Interviewer: The target is a YcxB-like protein domain-containing protein from Veillonellaceae.

Target sequence: MEKCRWEDRFPCGNVEAELRNGVAFCRYMRVIFLGGGIYFFWLVLHEPFWGAKAENMALVIFCLWRIYRQQDIMCVIAAEGLIVRRQFATLREFWEEQVRPEKRFIFLPYEHIFYISPHWREIQMGEPVEGGIVIVPVHLQFLHKADKRRIVERIRSSGENEFKNNI

Starting binder: SSDSLVALGDELAQRVLNTDFDPEANQRAINALTETVAMAEAAHEAMAAAGDPDAEDLDINIERYEIYIQKFQ

This is the structural model for those sequences.
Amino acid sequence: MEKCRWEDRFPCGNVEAELRNGVAFCRYMRVIFLGGGIYFFWLVLHEPFWGAKAENMALVIFCLWRIYRQQDIMCVIAAEGLIVRRQFATLREFWEEQVRPEKRFIFLPYEHIFYISPHWREIQMGEPVEGGIVIVPVHLQFLHKADKRRIVERIRSSGENEFKNNI
Amino acid sequence: SSDSLVALGDELAQRVLNTDFDPEANQRAINALTETVAMAEAAHEAMAAAGDPDAEDLDINIERYEIYIQKFQ
Repeated sequence: MEKCRWEDRFPCGNVEAELRNGVAFCRYMRVIFLGGGIYFFWLVLHEPFWGAKAENMALVIFCLWRIYRQQDIMCVIAAEGLIVRRQFATLREFWEEQVRPEKRFIFLPYEHIFYISPHWREIQMGEPVEGGIVIVPVHLQFLHKADKRRIVERIRSSGENEFKNNI
Repeated sequence: SSDSLVALGDELAQRVLNTDFDPEANQRAINALTETVAMAEAAHEAMAAAGDPDAEDLDINIERYEIYIQKFQ
């Protein structure tokens, strides 16, 4: 079995969990892309011009690709912090997300995490005193509630342990 | 309502993040957020006792605010 790549790529310590989008959300999105793929394939069958056929066939392939990708890892809980998938903002980043998703991960040490936005699309990193604040766009909004709770509890438990150790 | 408490908590958290290092304004916002969390905890206890399915969402939001408060204390 291939060794876990997260410990080799990031100073994260032992990996404790790998979190994916909620099962119900993934199933719902797969149904949508399946329906879309069937619709575009129907257009391929009824389109008389090869240019239009090719365009619709590319859309079918994209739908199938999206169905395959619905089970991607969005967040990794590790001993020293979180490894999260960055949200794309540009067309280059969108293409990178589709072709080389491994480059979209960033390591966030627990000691510097101090706010998760209400929609779970941003994590704010920094130090409360004299540190700069860095806003990290993340893609955590479709995680299951239990996994969101697990993330928050893990971040809080690291702060409690740090406080106890410094007394 | 629980939605109102979450909206207030998120507004207060954003005020602290957007403050240009005014320690008194930051402390006032942290104190207000702490009071909002206390009210949210009371609301959560009542919702959990009644079996309200939204109690878990409120608890997760309370935990998000506690991360922030913990870093500033």

Designer: Every structure here is predicted, and every binding outcome is inferred from those models rather than measured.

Interviewer: What does Glu56Asp do in the binder's third helix?

Designer: It is predicted to be harmless, without a clear gain, so Glu56 stays. The shorter acid keeps the salt bridge to target Arg149 and loses a seemingly dispensable contact with target Lys145.

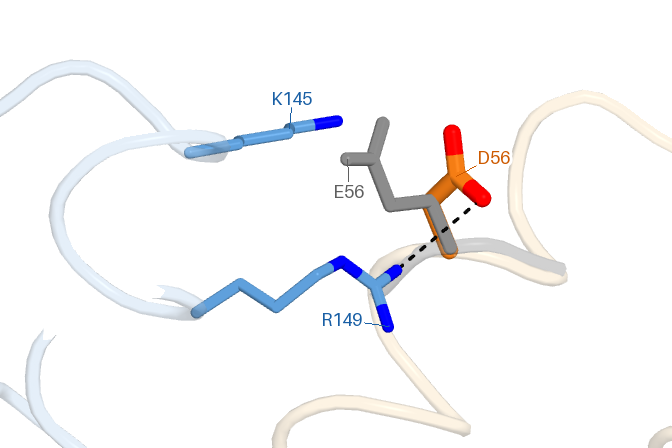
Glu56Asp, with the old side chain gray, the new one orange, and target Lys145 and Arg149 blue. These views use one predicted model apiece and draw its polar contacts as dashes; some don't hold up in repeat predictions, and the text doesn't count them.

Interviewer: And Arg64Lys, along the same helix?

Designer: Predicted binding is sharply reduced. Arginine hydrogen-bonds to the backbone of target Ile116 and rests against that residue, Pro118 and Trp120. With lysine, the binder cannot be placed reliably, suggesting that positive charge alone is insufficient.

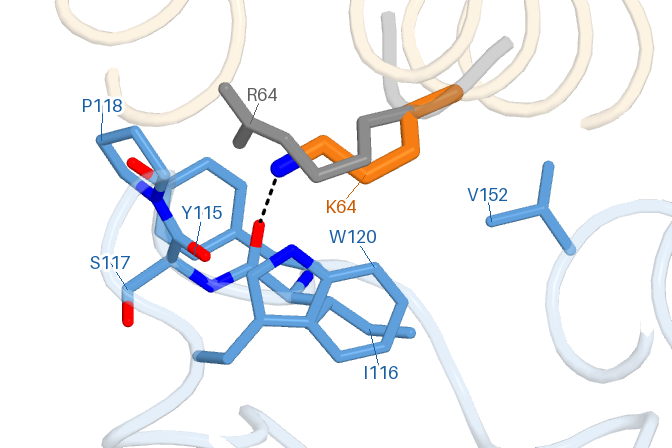
Arg64Lys beside target Ile116, Pro118 and Trp120.

Interviewer: What about Asp59Tyr, also in helix 3?

Designer: That is predicted to boost binding, and it becomes the baseline. Aspartate forms a salt bridge with target Arg149. Tyrosine gives that up, but lies against target Arg149 and Glu153 and hydrogen-bonds to the glutamate. Its ring and hydroxyl probably suit these long, charged side chains.

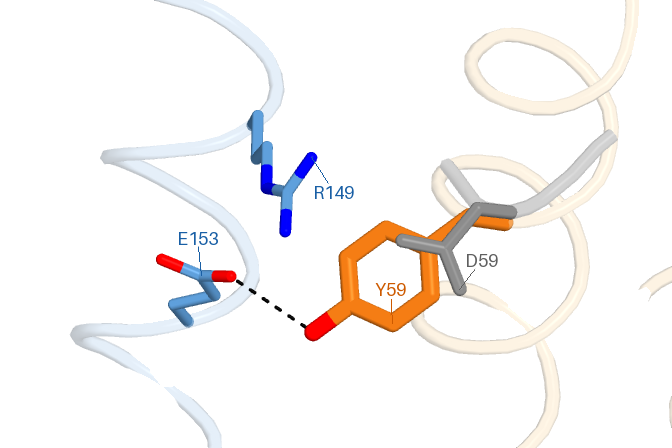
Asp59Tyr with target Arg149 and Glu153.

Interviewer: How does Asp10Gly fare in helix 1?

Designer: It is computed to be highly unfavorable. Aspartate hydrogen-bonds to target Tyr115 and touches Pro118, whereas the glycine variant has no dependable bound arrangement. Glycine removes the interacting side chain and may also loosen the helix.

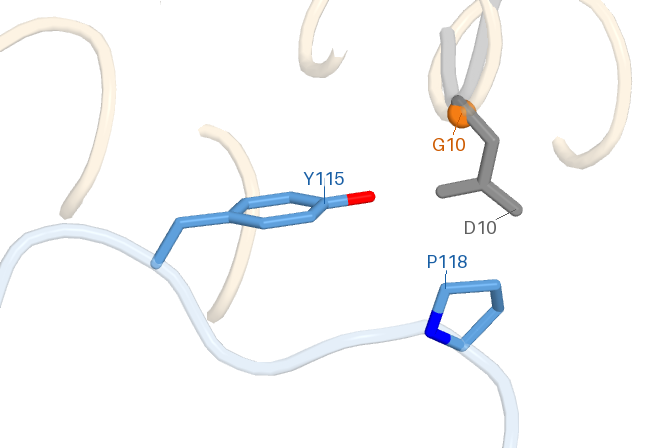
Asp10Gly overlaid on the earlier pose, with target Tyr115 and Pro118.

Interviewer: Back in helix 3, what happens with Tyr59Arg?

Designer: It is expected to reduce affinity greatly. Tyrosine's contacts with target Arg149 and Glu153 give way to an uncertain placement. Arginine could in principle pair with the glutamate, but repulsion from target Arg149 may outweigh that.

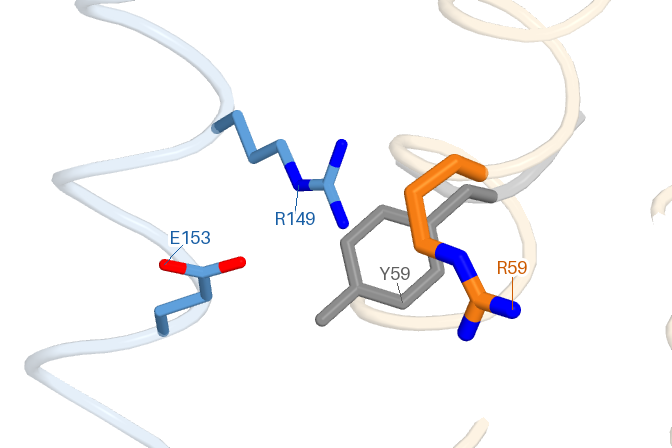
Tyr59Arg with target Arg149 and Glu153.

Interviewer: And Ile67Gln, two turns along?

Designer: This mutation is predicted to be very harmful. Isoleucine nestles against target Val152, Ile155 and Arg156, while glutamine leaves the docking unresolved. A polar amide probably suits that largely greasy patch poorly.

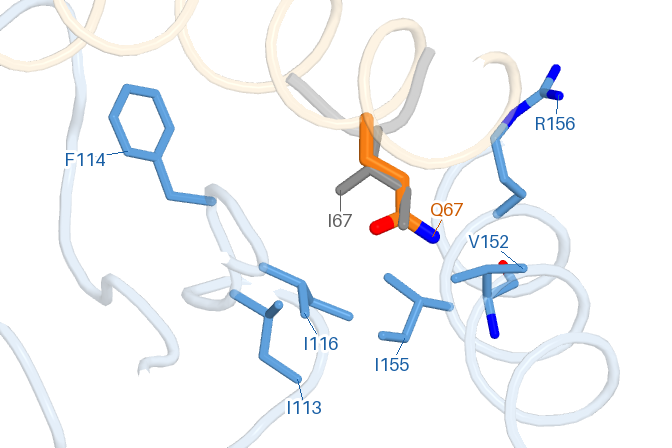
Ile67Gln overlaid on the earlier pose, with target Val152, Ile155 and Arg156.

Interviewer: What does Asp20Arg do in the loop after helix 1?

Designer: Predicted binding is improved, so Arg20 joins Tyr59 in the baseline. Aspartate has no consistent partner, but arginine reaches target Pro128 and hydrogen-bonds to its backbone. That added reach appears to outweigh the loss of binder Lys71's hydrogen bond to the backbone of target Tyr110.

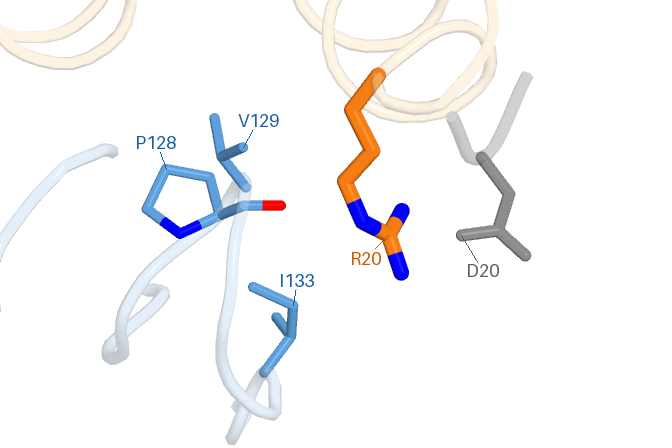
Asp20Arg with target Pro128, Val129 and Ile133, the old binder overlaid on the new pose.

Interviewer: How about Glu63Trp in helix 3?

Designer: It is predicted to diminish binding. Glutamate touches target Val152 and forms a salt bridge with Arg156. Tryptophan contacts both, plus target Glu153, while binder Glu66 takes over the salt bridge. The bulky ring may fit poorly, though the contacts don't clearly explain the decline.

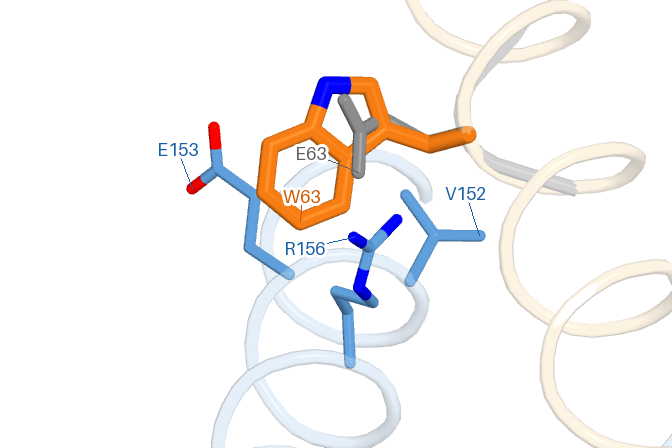
Glu63Trp among target Val152, Glu153 and Arg156.

Interviewer: Next door, what about Arg64Val?

Designer: That is computed to be unfavorable. Valine meets target Tyr115 and Val152 instead of Ile116 and Pro118, and its side chain cannot make arginine's hydrogen bond. Binder Leu17 also loses touch with target Ile133. The new nonpolar contacts apparently fail to compensate.

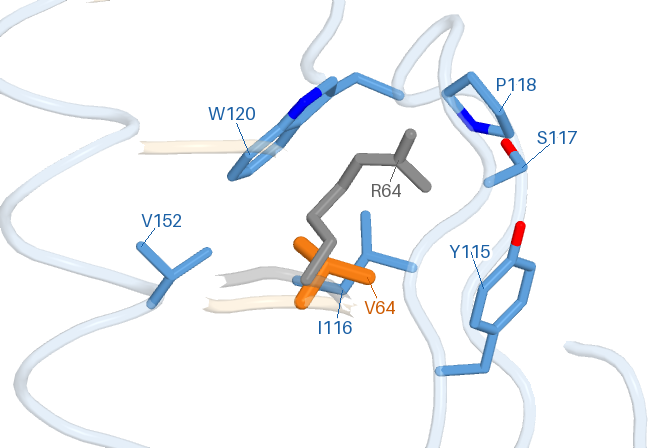
Arg64Val with target Tyr115, Ile116, Pro118 and Val152.

Interviewer: And an aromatic there, Arg64Tyr?

Designer: Predicted binding is greatly reduced. No trustworthy complex emerges, perhaps because a rigid ring cannot follow arginine's path to target Ile116 and Pro118.

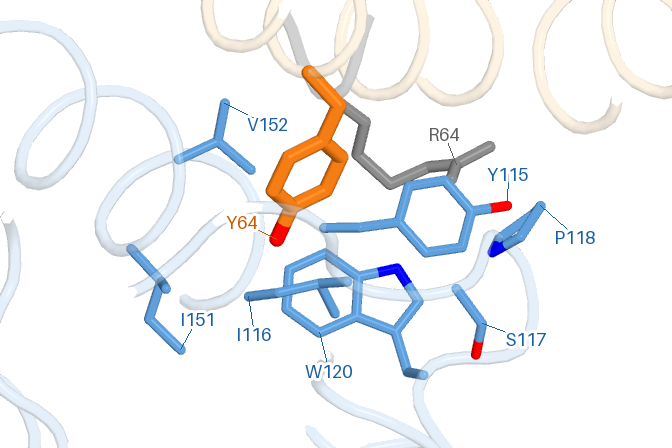
Arg64Tyr beside target Ile116, Pro118 and Trp120.

Interviewer: What about Arg64Asn?

Designer: It is predicted to be very harmful. Asparagine keeps the hydrogen bond to target Ile116's backbone and touches Tyr115 instead of Pro118, and the binder even gains contacts elsewhere. These changes don't explain so large a drop, but they suggest that the hydrogen bond alone cannot replace arginine.

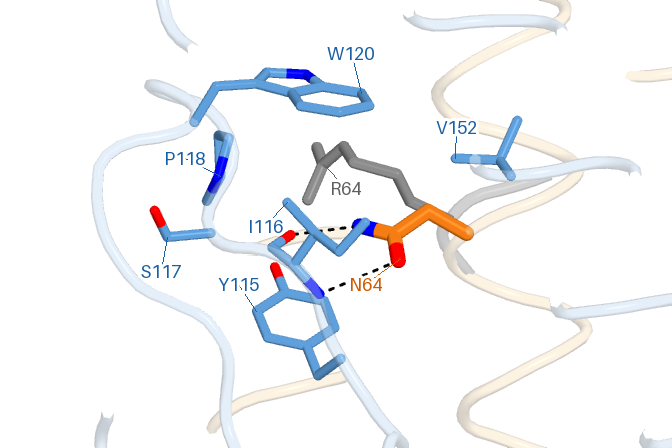
Arg64Asn with target Tyr115, Ile116 and Pro118.

Interviewer: How does Glu63Asp compare with the baseline?

Designer: It is expected to reduce affinity. The contact with target Val152 and the salt bridge to Arg156 survive, but the shorter side chain puts its negative charge near target Glu153, probably causing repulsion.

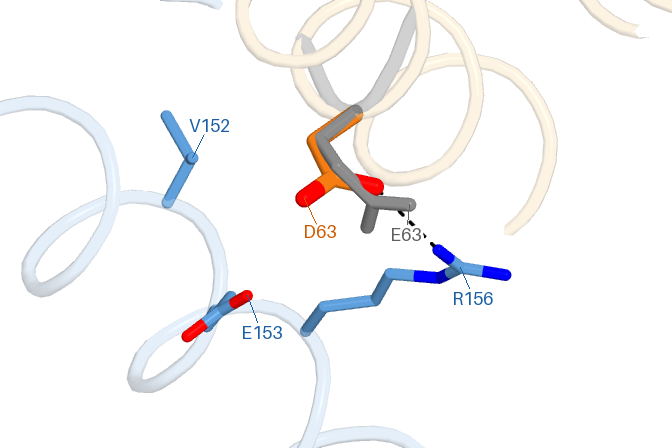
Glu63Asp among target Val152, Glu153 and Arg156.

Interviewer: And removing that side chain, with Glu63Gly?

Designer: Predicted binding is essentially unchanged, and Glu63 stays. Glycine only grazes target Val152 and Arg156, but binder Glu66 picks up the salt bridge and binder Ile60 reaches target Lys148. An absent side chain seems easier to accommodate here than a mismatched one.

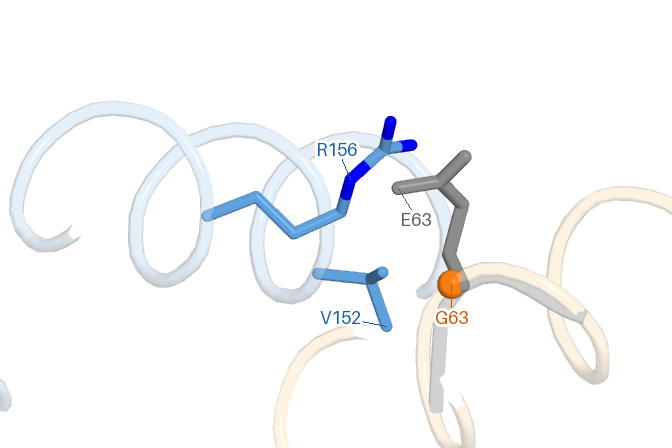
Glu63Gly with target Val152 and Arg156.

Interviewer: What does Phe21Asp do in the binder's loop?

Designer: It is predicted to be harmless, though it isn't carried forward. Phenylalanine merely brushes target Val129 and aspartate finds no lasting contact, so there is apparently little to lose.

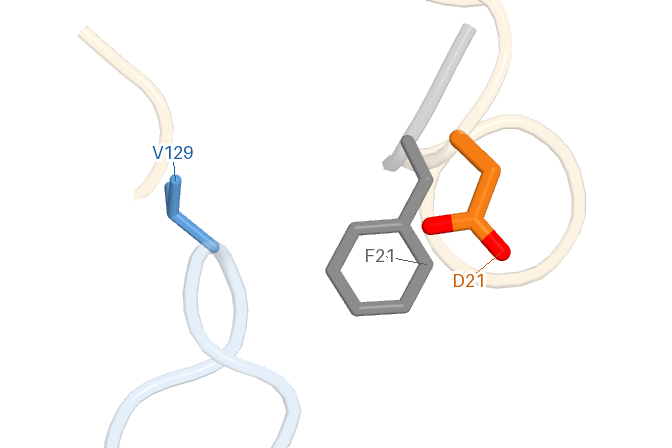
Phe21Asp beside target Val129.

Interviewer: And its neighbor, Arg20Phe?

Designer: That variant is computed to be strongly unfavorable. Its position on the target is uncertain. Phenylalanine cannot donate arginine's hydrogen bond to the backbone of target Pro128, which may be part of the reason.

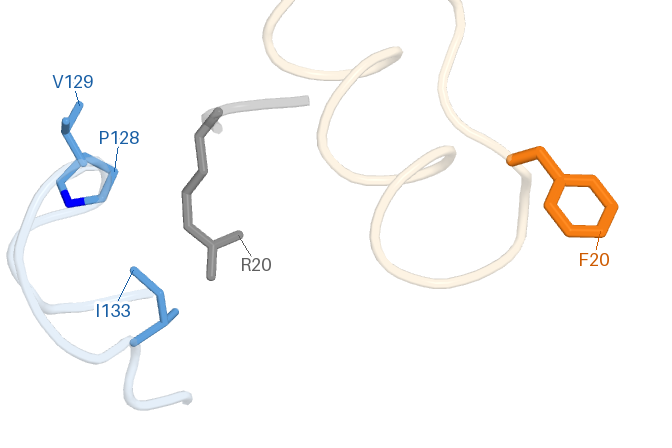
Arg20Phe overlaid on the earlier pose, with target Pro128, Val129 and Ile133.

Interviewer: What if Tyr59Asp restores the starting residue?

Designer: The reversal is predicted to diminish binding. The salt bridge to target Arg149 returns, but the packing and hydrogen bond with target Glu153 disappear, and binder Glu63 now sits near that like charge. Engaging this target glutamate seems worth more than the salt bridge.

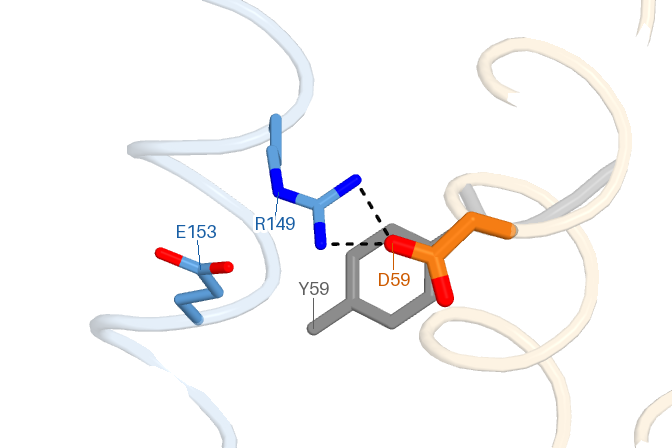
Tyr59Asp with target Arg149 and Glu153.

Interviewer: How does Tyr68Val fare in helix 3?

Designer: It is expected to enhance affinity substantially, and it enters the baseline. Tyrosine contacts target Phe114 and Tyr115, while valine keeps only Tyr115. In helix 1, binder Gln14 now meets target Tyr115 and hydrogen-bonds to target Gln124, which binder Leu17 also touches.

In exchange, binder Arg20 loses its hydrogen bond to target Pro128, and binder Arg64 and Ile67 stop leaning on target Ile116 and Phe114, respectively. The smaller side chain may let helix 1 settle more snugly against the target's strands.

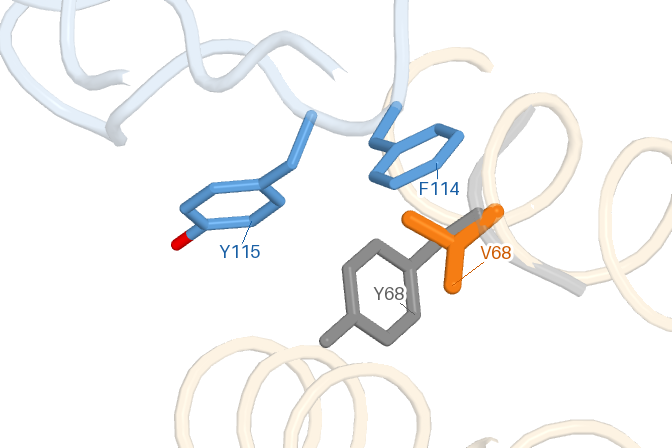
Tyr68Val beside target Phe114 and Tyr115.

Interviewer: Which design is best overall?

Designer: The one combining Asp20Arg, Asp59Tyr and Tyr68Val. Its predicted binding is greatly improved over the start, and its interface is modelled with confidence.

Final binder: SSDSLVALGDELAQRVLNTRFDPEANQRAINALTETVAMAEAAHEAMAAAGDPDAEDLYINIERYEIVIQKFQ

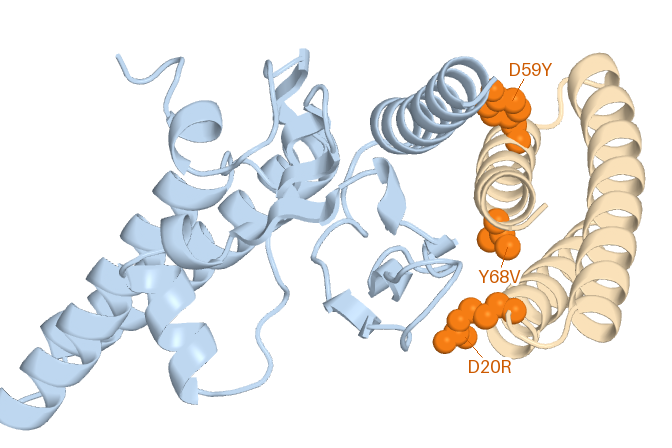
The final complex, with the target pale blue, the binder pale orange, and side chains that differ from the start as orange spheres.

Interviewer: So what does this target want from a binder?

Designer: Around target Tyr115, Ile116 and Pro118, the predictions favor arginine at binder position 64, a hydrogen-bonding aspartate at 10, and compact valine over tyrosine at 68. Binder Gln14 and Leu17 contribute contacts nearby, though no variant tests them.

Along the target helix spanning Arg149 to Arg156, they favor hydrophobic isoleucine at binder position 67 and tyrosine at 59, which offers both a ring and a hydrogen bond. At the target's loop, they favor a long hydrogen-bond donor, binder Arg20, which in the final model reaches the backbone of target Gly131 and rests on Ile133.

The binder tolerates aspartate at 21 or 56 and glycine at 63. The predictions argue against replacing its Arg64, even with lysine, and against glycine at 10, phenylalanine at 20, arginine or aspartate at 59, tryptophan or aspartate at 63, and polar glutamine at 67.